# Sequence variants of a minibinder against HapK

The target is the bacterial REDY-like protein HapK.

Target sequence: MPKFKMLVLSNAVDARDEEFNRWYDEVHLRDVFRVPGVTGAERYRMRSGKGWKYLAIYELECDDPAAVERELMARAGTDAMQMTDAFDMQSFYMGSAELITPFRAA

Starting binder sequence: KKKKKKKKKKRKAFKRKMIIALFRQYIRDNGLYDSISKEELKEVAKEMKEYFPNFFSEEEILSIILGALKNQ

Folding the sequences together gives this model.
């Protein structure tokens, strides 16, 4: 099964970071993990990402990452994937990338 | 009944915001500010319909992204 990463760069609305992070960690990651093809998730606070404060990286094992993105978008804002008003909808970026070279220091 | 109708309207409003955000990402990623053709706009709307099958028609999505382009 091919491997991809799905990246979400985001901000919290108006310094509502605590609410945003609590929702993300306690609610959202679980909902994203229920999307078929999602096999892992990590969250980061950006150090140098000009315009975004947070990054989520999802591991995808699927034939087509666009299908995973479509399913995520279909669920977002419904009971299957409730969204917080603390998520800044005007600034987020979402994209995916195919693994082309696995390289590990071990 | 009123609670369900308000919830459905809130969901549709959220999806509209998502369409606008994704369209602006598409424009930025492809450098298409004042060069995107009407035919390409129709194709983008068609593709976005795949992401929001139960919320908007293709024509409604086209209207939304035309509005986003105009108000950039």
């Amino acid at each position: 099964m091919p491997k991809f990463k799905m990246l979400v760069l985001s901000n919290a609305v108006d310094a509502r970071d605590e609410e945003f992070n609590r929702w993300y960690d306690e609610v959202h990651l679980r909902d994203v993990f229920r999307v078929p093809g999602v096999t892992g998730a990590e969250r980061y606070r950006m150090r140098s990402g000009k315009g975004w404060k947070y990054l989520a990286i999802y591991e995808l094992e699927c034939d087509d990452p666009a299908a995973v993105e479509r399913e995520l978008m279909a669920r977002a804002g419904t009971d299957a994937m409730q969204m917080t008003d603390a998520f800044d909808m005007q600034s987020f970026y979402m994209g995916s990338a195919e693994l082309i070279t696995p390289f590990r220091a071990a | 009944k009123k609670k369900k109708k308000k919830k459905k309207k809130k969901r549709k409003a959220f999806k509209r915001k998502m369409i606008i955000a994704l369209f602006r990402q598409y424009i930025r990623d492809n450098g298409l500010y004042d060069s995107i053709s009407k035919e390409e706009l129709k194709e983008v709307a068609k593709e976005m319909k795949e992401y929001f099958p139960n919320f908007f028609s293709e024509e409604e999505i086209l209207s939304i992204i035309l509005g986003a382009l105009k108000n950039q």

All structures and all effects of sequence changes are computed predictions, not measurements.

## 1. Lys15→Glu and Leu22→Pro

Both swaps fall in the binder's first helix, where Lys15 hydrogen-bonds to the backbone of target Met73, Ala74 and Ala76, and Leu22 rests against target Met73 and Phe92. The variant gives a large loss of predicted affinity relative to the starting design. No reliable bound arrangement emerges. Glutamate cannot donate lysine's hydrogen bonds and proline tends to break helices, so either could be responsible.

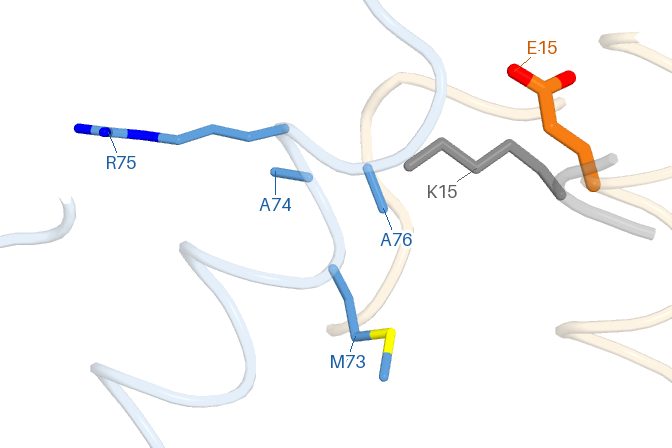
Lys15→Glu beside target Met73, Ala74, Arg75 and Ala76, with the old side chain gray, the new one orange and target residues blue. Throughout, dashed lines are the polar contacts of just the one model drawn; only those that persist from model to model count as bonds in the text.

## 2. Phe14→Trp, Lys15→Ala and Ala21→Leu

Binder Phe14 lies against target Ala76, Gly77, Met83 and Met89, binder Lys15 bonds to the target backbone, and binder Ala21 meets target Phe92. With these swaps, predicted binding goes down sharply. The binder's placement becomes uncertain. Alanine gives up lysine's hydrogen bonds, and the larger side chains may crowd the interface.

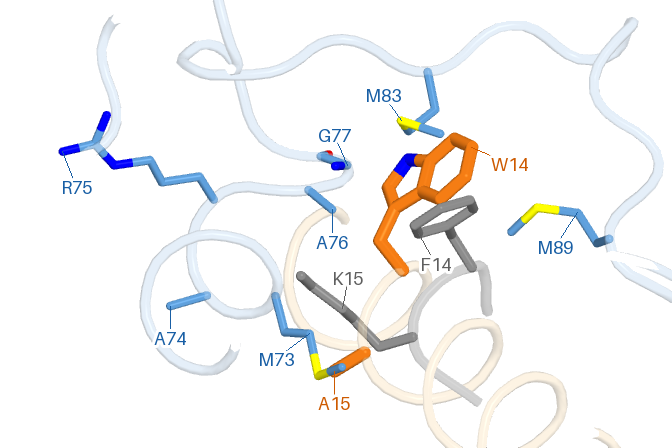
Phe14→Trp and Lys15→Ala with target Met73 through Gly77, Met83 and Met89.

## 3. Gln25→Asp and Asp29→Ser

Binder Gln25 hydrogen-bonds to the backbone of target Phe92 and Met94 and leans on target Tyr93, to which binder Asp29 hydrogen-bonds. What these swaps do is reduce predicted binding. The new contacts cannot be assigned, but aspartate, shorter than glutamine and lacking its amide donor, probably cannot maintain the backbone bonds.

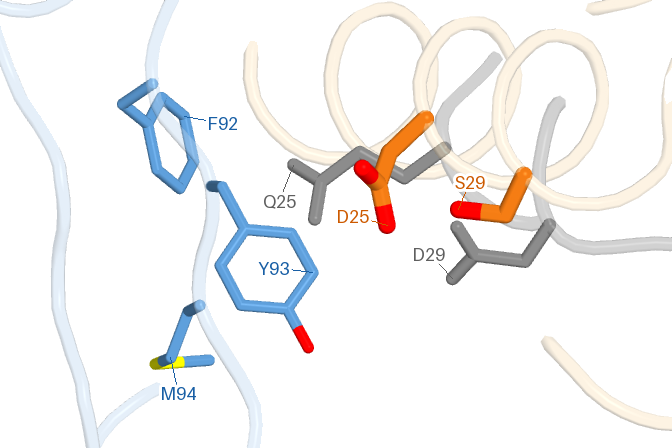
Gln25→Asp and Asp29→Ser beside target Phe92, Tyr93 and Met94.

## 4. Ala21→Leu and Gln25→His

Binder Ala21 and Gln25 sit a helical turn apart, along the target stretch from Phe92 to Met94. Following the swaps, the complex shows severely impaired predicted binding. It has no dependable geometry. Leucine may be too bulky beside target Phe92, and a histidine ring may not reproduce glutamine's hydrogen bonds.

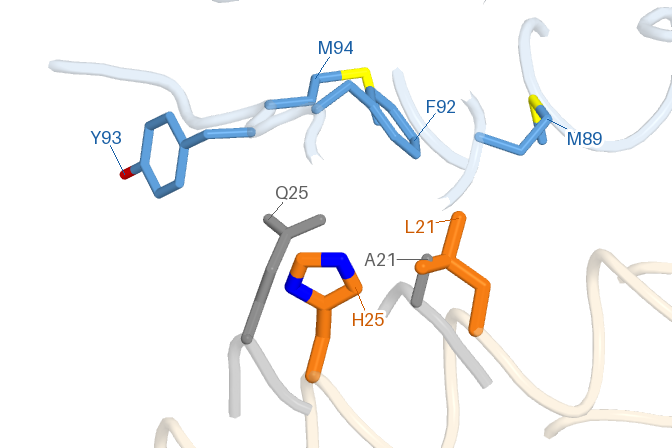
Gln25→His and Ala21→Leu near target Met89, Phe92, Tyr93 and Met94.

## 5. Phe14→Val, Tyr51→Leu and Phe52→Met

Binder Phe14 covers the target loops around Gly77 and Met83. Tyr51, in the binder's second helix, contacts target Arg70 and Met73, and binder loop residue Phe52 grazes that methionine. Compared with the incumbent, this variant shows a loss of predicted affinity. Its docking is unresolved, but replacing aromatic rings with smaller side chains plausibly leaves less hydrophobic surface to bury.

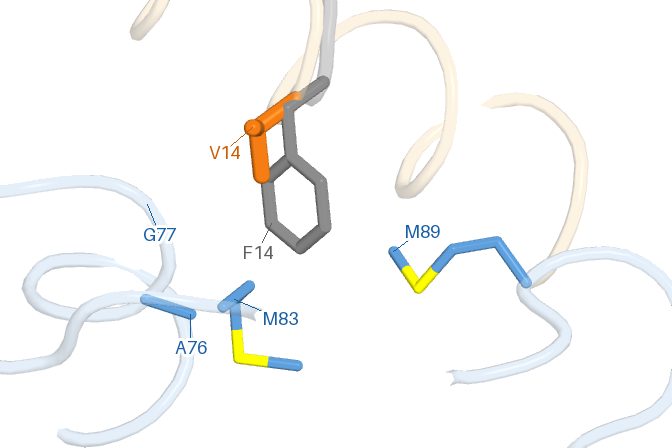
Phe14→Val among target Ala76, Gly77, Met83 and Met89.

## 6. Phe14→Arg and Asp29→Phe

Binder Phe14 occupies a largely nonpolar patch, while binder Asp29 bonds to target Tyr93. In silico, these swaps should lower affinity. The model finds no convincing placement. A charge near target Met83 and Met89 may be costly, as may losing the hydrogen bond to the tyrosine.

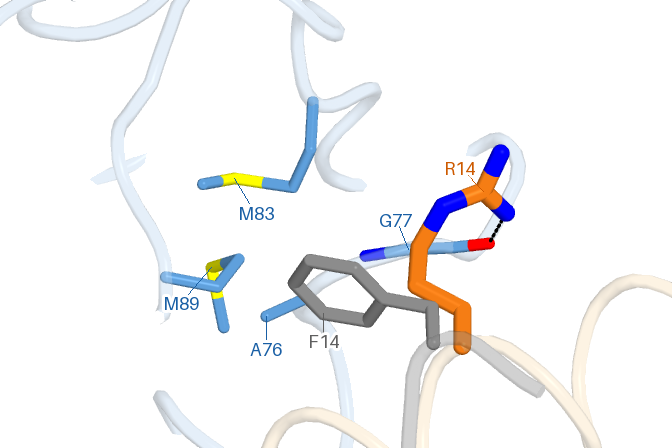
Phe14→Arg among target Ala76, Gly77, Met83 and Met89.

## 7. Lys10→Arg, Arg11→Glu and Phe14→Ile

Binder Lys10 brushes target Asp85, binder Arg11 contacts target Thr78 and forms a salt bridge with target Asp79, and binder Phe14 spans the nonpolar patch. The variant is roughly at parity in predicted affinity and is not retained. Arg10 has no stable partner, Glu11 stays on target Thr78, and Ile14 reaches only target Gly77. The contacts do not explain why these losses are tolerated.

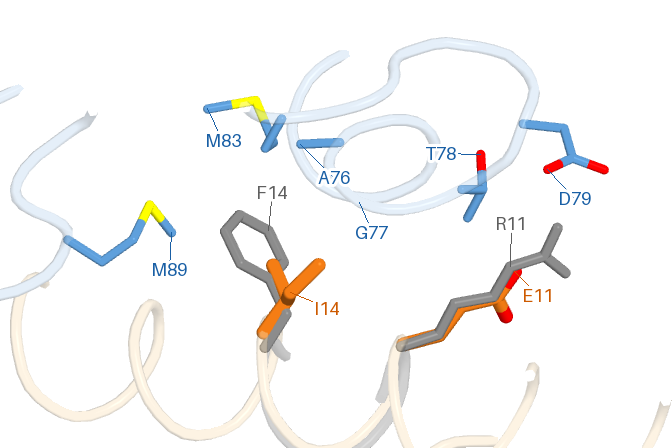
Phe14→Ile and Arg11→Glu with target Ala76 through Asp79, Met83 and Met89.

## 8. Arg11→Glu and Ala21→Gly

Binder Arg11 pairs with target Asp79, and the methyl group of binder Ala21 meets target Phe92. Here predicted binding goes up, and the variant becomes the incumbent.

Glu11 keeps contact with target Thr78 but puts a like charge near target Asp79, while Gly21 only skims target Met89 and Phe92. Elsewhere, binder Arg24 gains a hydrogen bond to target Gln90, and binder Arg28 to the backbone of target Phe92. Removing the methyl may let the helix settle closer, although neither swap is tested alone.

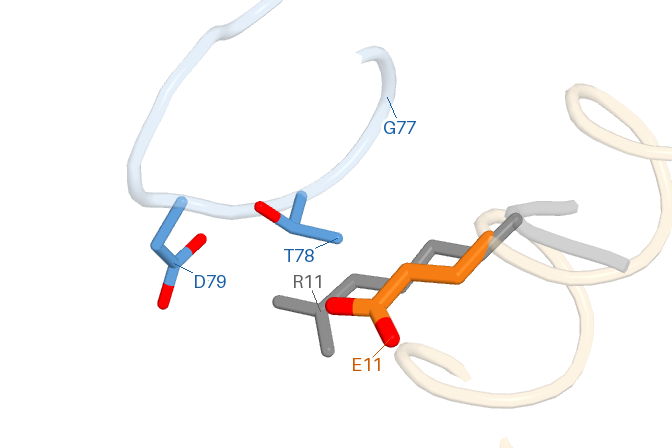
Arg11→Glu beside target Gly77, Thr78 and Asp79.

## 9. Arg24→Asn and Ser63→Asp

Binder Arg24 lies against target Gln90 and hydrogen-bonds to it, whereas Ser63, in the binder's third helix, has no lasting target contact. The effect of this pair is to boost predicted binding, and both are carried forward. Asn24 bonds to the backbone of target Gln90, and Asp63 stays out of contact. A short amide may suit this close approach better than a long, flexible arginine, though Asp63 could contribute indirectly.

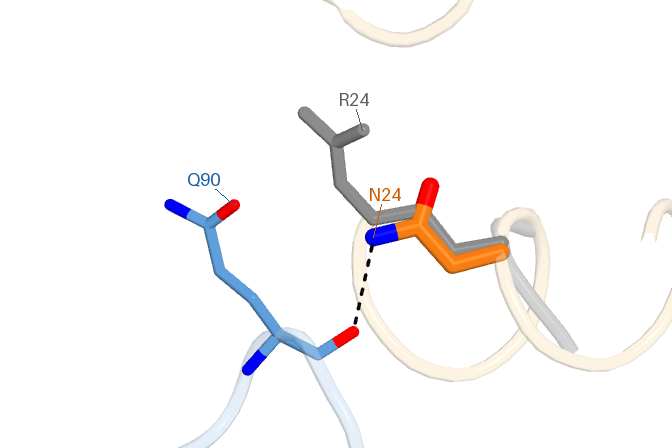
Arg24→Asn beside target Gln90.

## 10. Lys2→Ser, Phe14→Ile and Leu22→Phe

On the binder, Lys2 has no steady partner, Phe14 covers the nonpolar patch, and Leu22 contacts target Met73 and Phe92. Following the swaps, modelled binding is essentially unchanged, and the incumbent stays. Ser2 remains free, Ile14 keeps only target Gly77 and Met83, and Phe22 adds target Met94. A gain at binder position 22 may offset a loss at position 14.

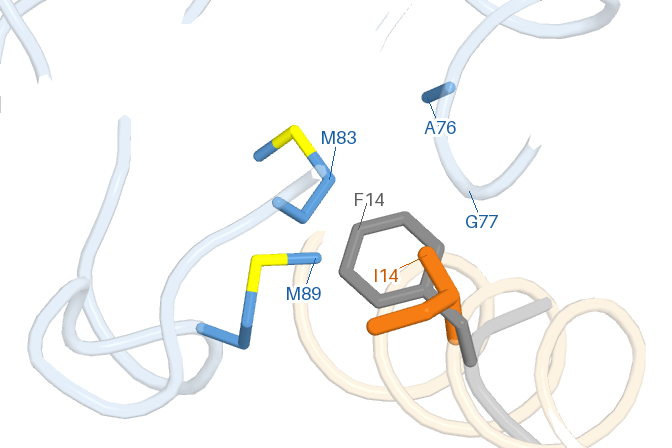
Phe14→Ile among target Ala76, Gly77, Met83 and Met89.

## 11. Phe14→Ile, Gly21→Ala and Leu66→Lys

Binder Phe14 sits on the nonpolar patch, binder Gly21 skims target Met89, Gln90 and Phe92, and Leu66 in the binder's third helix makes no stable target contact. Against the incumbent, the variant shows a large loss of predicted affinity.

Ile14 retains only target Gly77, Ala21 presses on target Phe92, and Lys66 stays out of contact. Despite some new contacts elsewhere, binder Asn24 and Arg28 lose their bonds to the target backbone. This fits the idea that a methyl at position 21 holds the helix away, though the other swaps may share the cost.

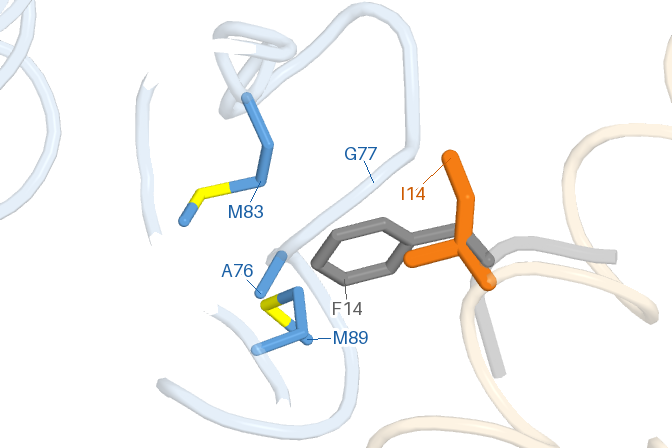
Phe14→Ile with target Ala76, Gly77, Met83 and Met89.

## 12. Lys17→Tyr, Met18→Phe and Leu22→Ala

Midway along the binder's first helix, Lys17 touches target Met89, Met18 bridges target Met73 and Met89, and Leu22 meets target Met73 and Phe92. In silico, these swaps should lower affinity greatly. Tyr17 keeps target Met89 and Phe18 adds target Ala76 and Phe92, but Ala22 scarcely reaches the target. Lost packing at position 22 is a likely cause, and the new rings may also fit poorly.

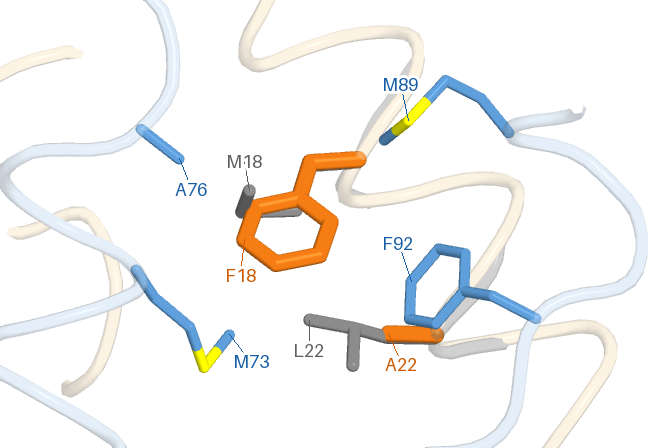
Met18→Phe and Leu22→Ala with target Met73, Ala76, Met89 and Phe92.

## 13. Glu11→Asn, Asn24→Thr and Arg28→His

Binder Glu11 rests on target Thr78. Binder Asn24 bonds to the target backbone at Gln90, and binder Arg28 does so at target Ser91 and Phe92. The variant gives a large loss of predicted affinity. No trustworthy complex results, perhaps because threonine and histidine lack the reach or geometry for those bonds.

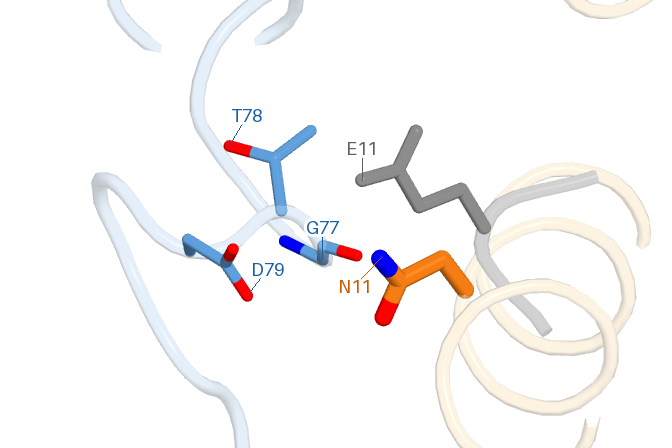
Glu11→Asn beside target Gly77, Thr78 and Asp79.

## 14. Ile20→Val, Leu22→Phe and Asp29→Glu

In the binder, Ile20 has no steady partner, Leu22 contacts target Met73 and Phe92, and Asp29 now only grazes target Tyr93. With these swaps, predicted binding goes up, giving a new incumbent.

Phe22 extends to target Met94, while Val20 and Glu29 lightly touch target Gln90 and Tyr93, respectively. Binder Met18 gains target Ala76, binder Arg28 gains target Trp52, and binder Phe52 gains target Met73. Aromatic rings pack well against methionine and phenylalanine, so Phe22 is a plausible contributor, though its effect is not isolated.

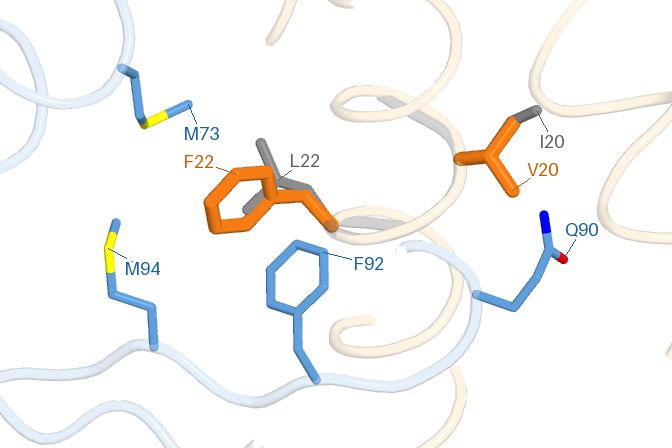
Leu22→Phe and Ile20→Val with target Met73, Gln90, Phe92 and Met94.

## 15. Glu11→Leu, Met18→Leu and Tyr51→Trp

Binder Glu11 contacts target Thr78; binder Met18 contacts target Met73, Ala76 and Met89; and binder Tyr51 contacts target Arg70 and Met73. What the swaps do is leave predicted binding about as it was, so none is kept. Leu11 adds target Gly77, Leu18 trades target Ala76 for Phe92, and Trp51 adds target Glu69, while binder Phe52 loses target Met73. These shifts may roughly cancel.

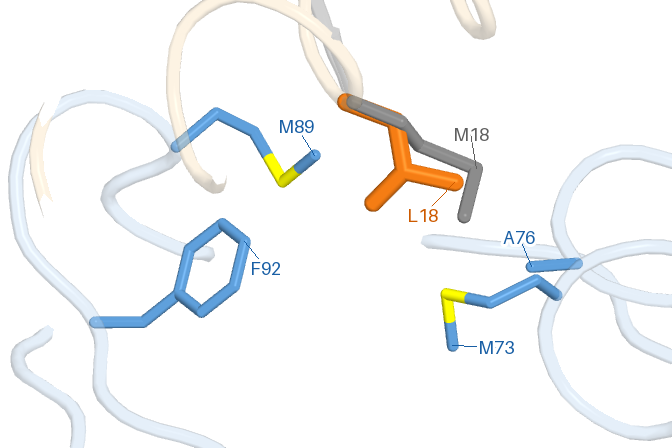
Met18→Leu among target Met73, Ala76, Met89 and Phe92.

## 16. Tyr33→Glu, Phe55→Tyr and Leu66→Lys

Binder loop residues Tyr33 and Phe55, like Leu66 in the third helix, make no persistent target contact. Following the swaps, the complex shows improved predicted binding, and all three are carried forward. Of the new residues, only Tyr55 reaches the target, brushing its Thr78. The contacts do not explain the gain; an effect on the binder's fold or surface is possible.

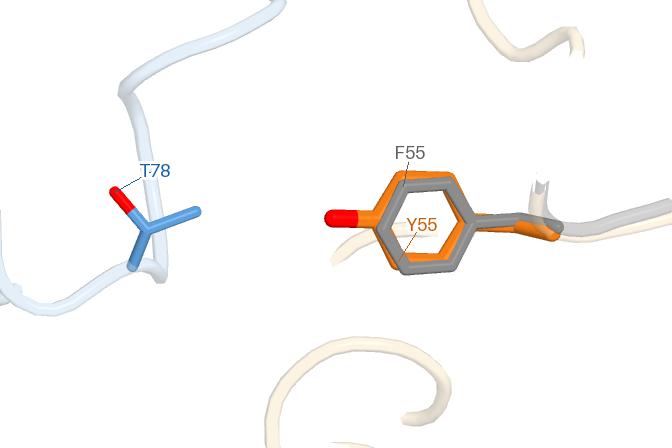
Phe55→Tyr near target Thr78.

## 17. Lys2→Ser and Ser57→Thr

Neither Lys2, near the binder's amino terminus, nor its loop residue Ser57 holds a target contact. Compared with the incumbent, the variant shows no appreciable change in predicted affinity and is not kept. The replacements also stay off the target, which probably accounts for the result.

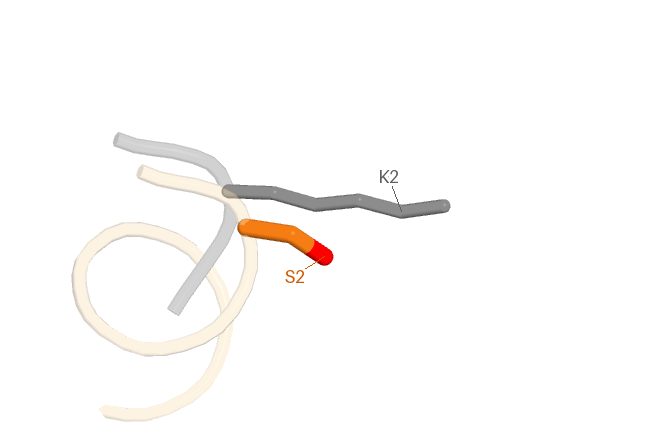
Lys2→Ser, with no target residue close enough to be drawn.

## 18. Glu29→Arg and Tyr55→Leu

Binder Glu29 and Tyr55 make glancing contact with target Tyr93 and Thr78, respectively. In silico, the swaps should lower affinity, and the incumbent stays. Neither new residue holds a target contact. Binder Met18 loses target Ala76, and binder Arg28 leaves target Trp52 while gaining target Ser91. These edge positions may therefore influence how the main helix sits.

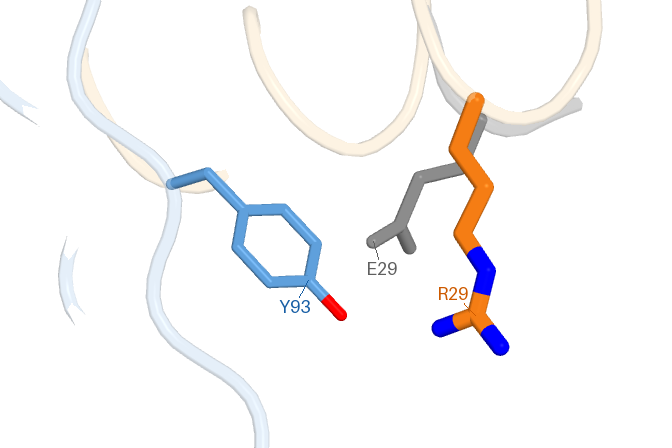
Glu29→Arg near target Tyr93.

## The best design and what HapK favors

Variant 16 is the best design overall, with a confidently modelled interface and far better predicted binding than the start. It carries Arg11→Glu, Ile20→Val, Ala21→Gly, Leu22→Phe, Arg24→Asn, Asp29→Glu, Tyr33→Glu, Phe55→Tyr, Ser63→Asp and Leu66→Lys.

Final binder sequence: KKKKKKKKKKEKAFKRKMIVGFFNQYIRENGLEDSISKEELKEVAKEMKEYFPNYFSEEEILDIIKGALKNQ

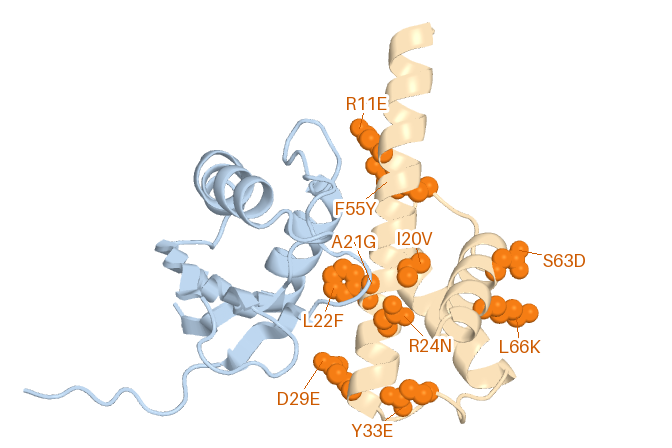
The final complex, with the target pale blue, the binder pale orange and side chains that differ from the start as orange spheres.

The predictions favor a helix that lays large nonpolar side chains on a methionine-rich surface. Binder Phe14 covers target Ala76, Gly77, Met83 and Met89, binder Met18 bridges target Met73 and Met89, and binder Phe22 meets target Met73, Phe92 and Met94. Binder Tyr51 and Phe52 add aromatic cover around target Met73. Isoleucine at binder position 14, leucine at 18 and tryptophan at 51 are tolerated in some combinations.

Around this core, the predictions favor hydrogen bonds to the target backbone from binder Lys15, Asn24, Gln25 and Arg28, with glycine at position 21 apparently permitting a close approach. Binder Lys7 supplies a salt bridge to target Asp79, so position 11 need not be positive.

Because the swaps come in groups, individual liabilities are inferred. The predictions disfavor proline within the binding helix, added bulk at binder position 21, a small residue at 22, a charge at 14, and replacements that give up the hydrogen bonds to the target backbone.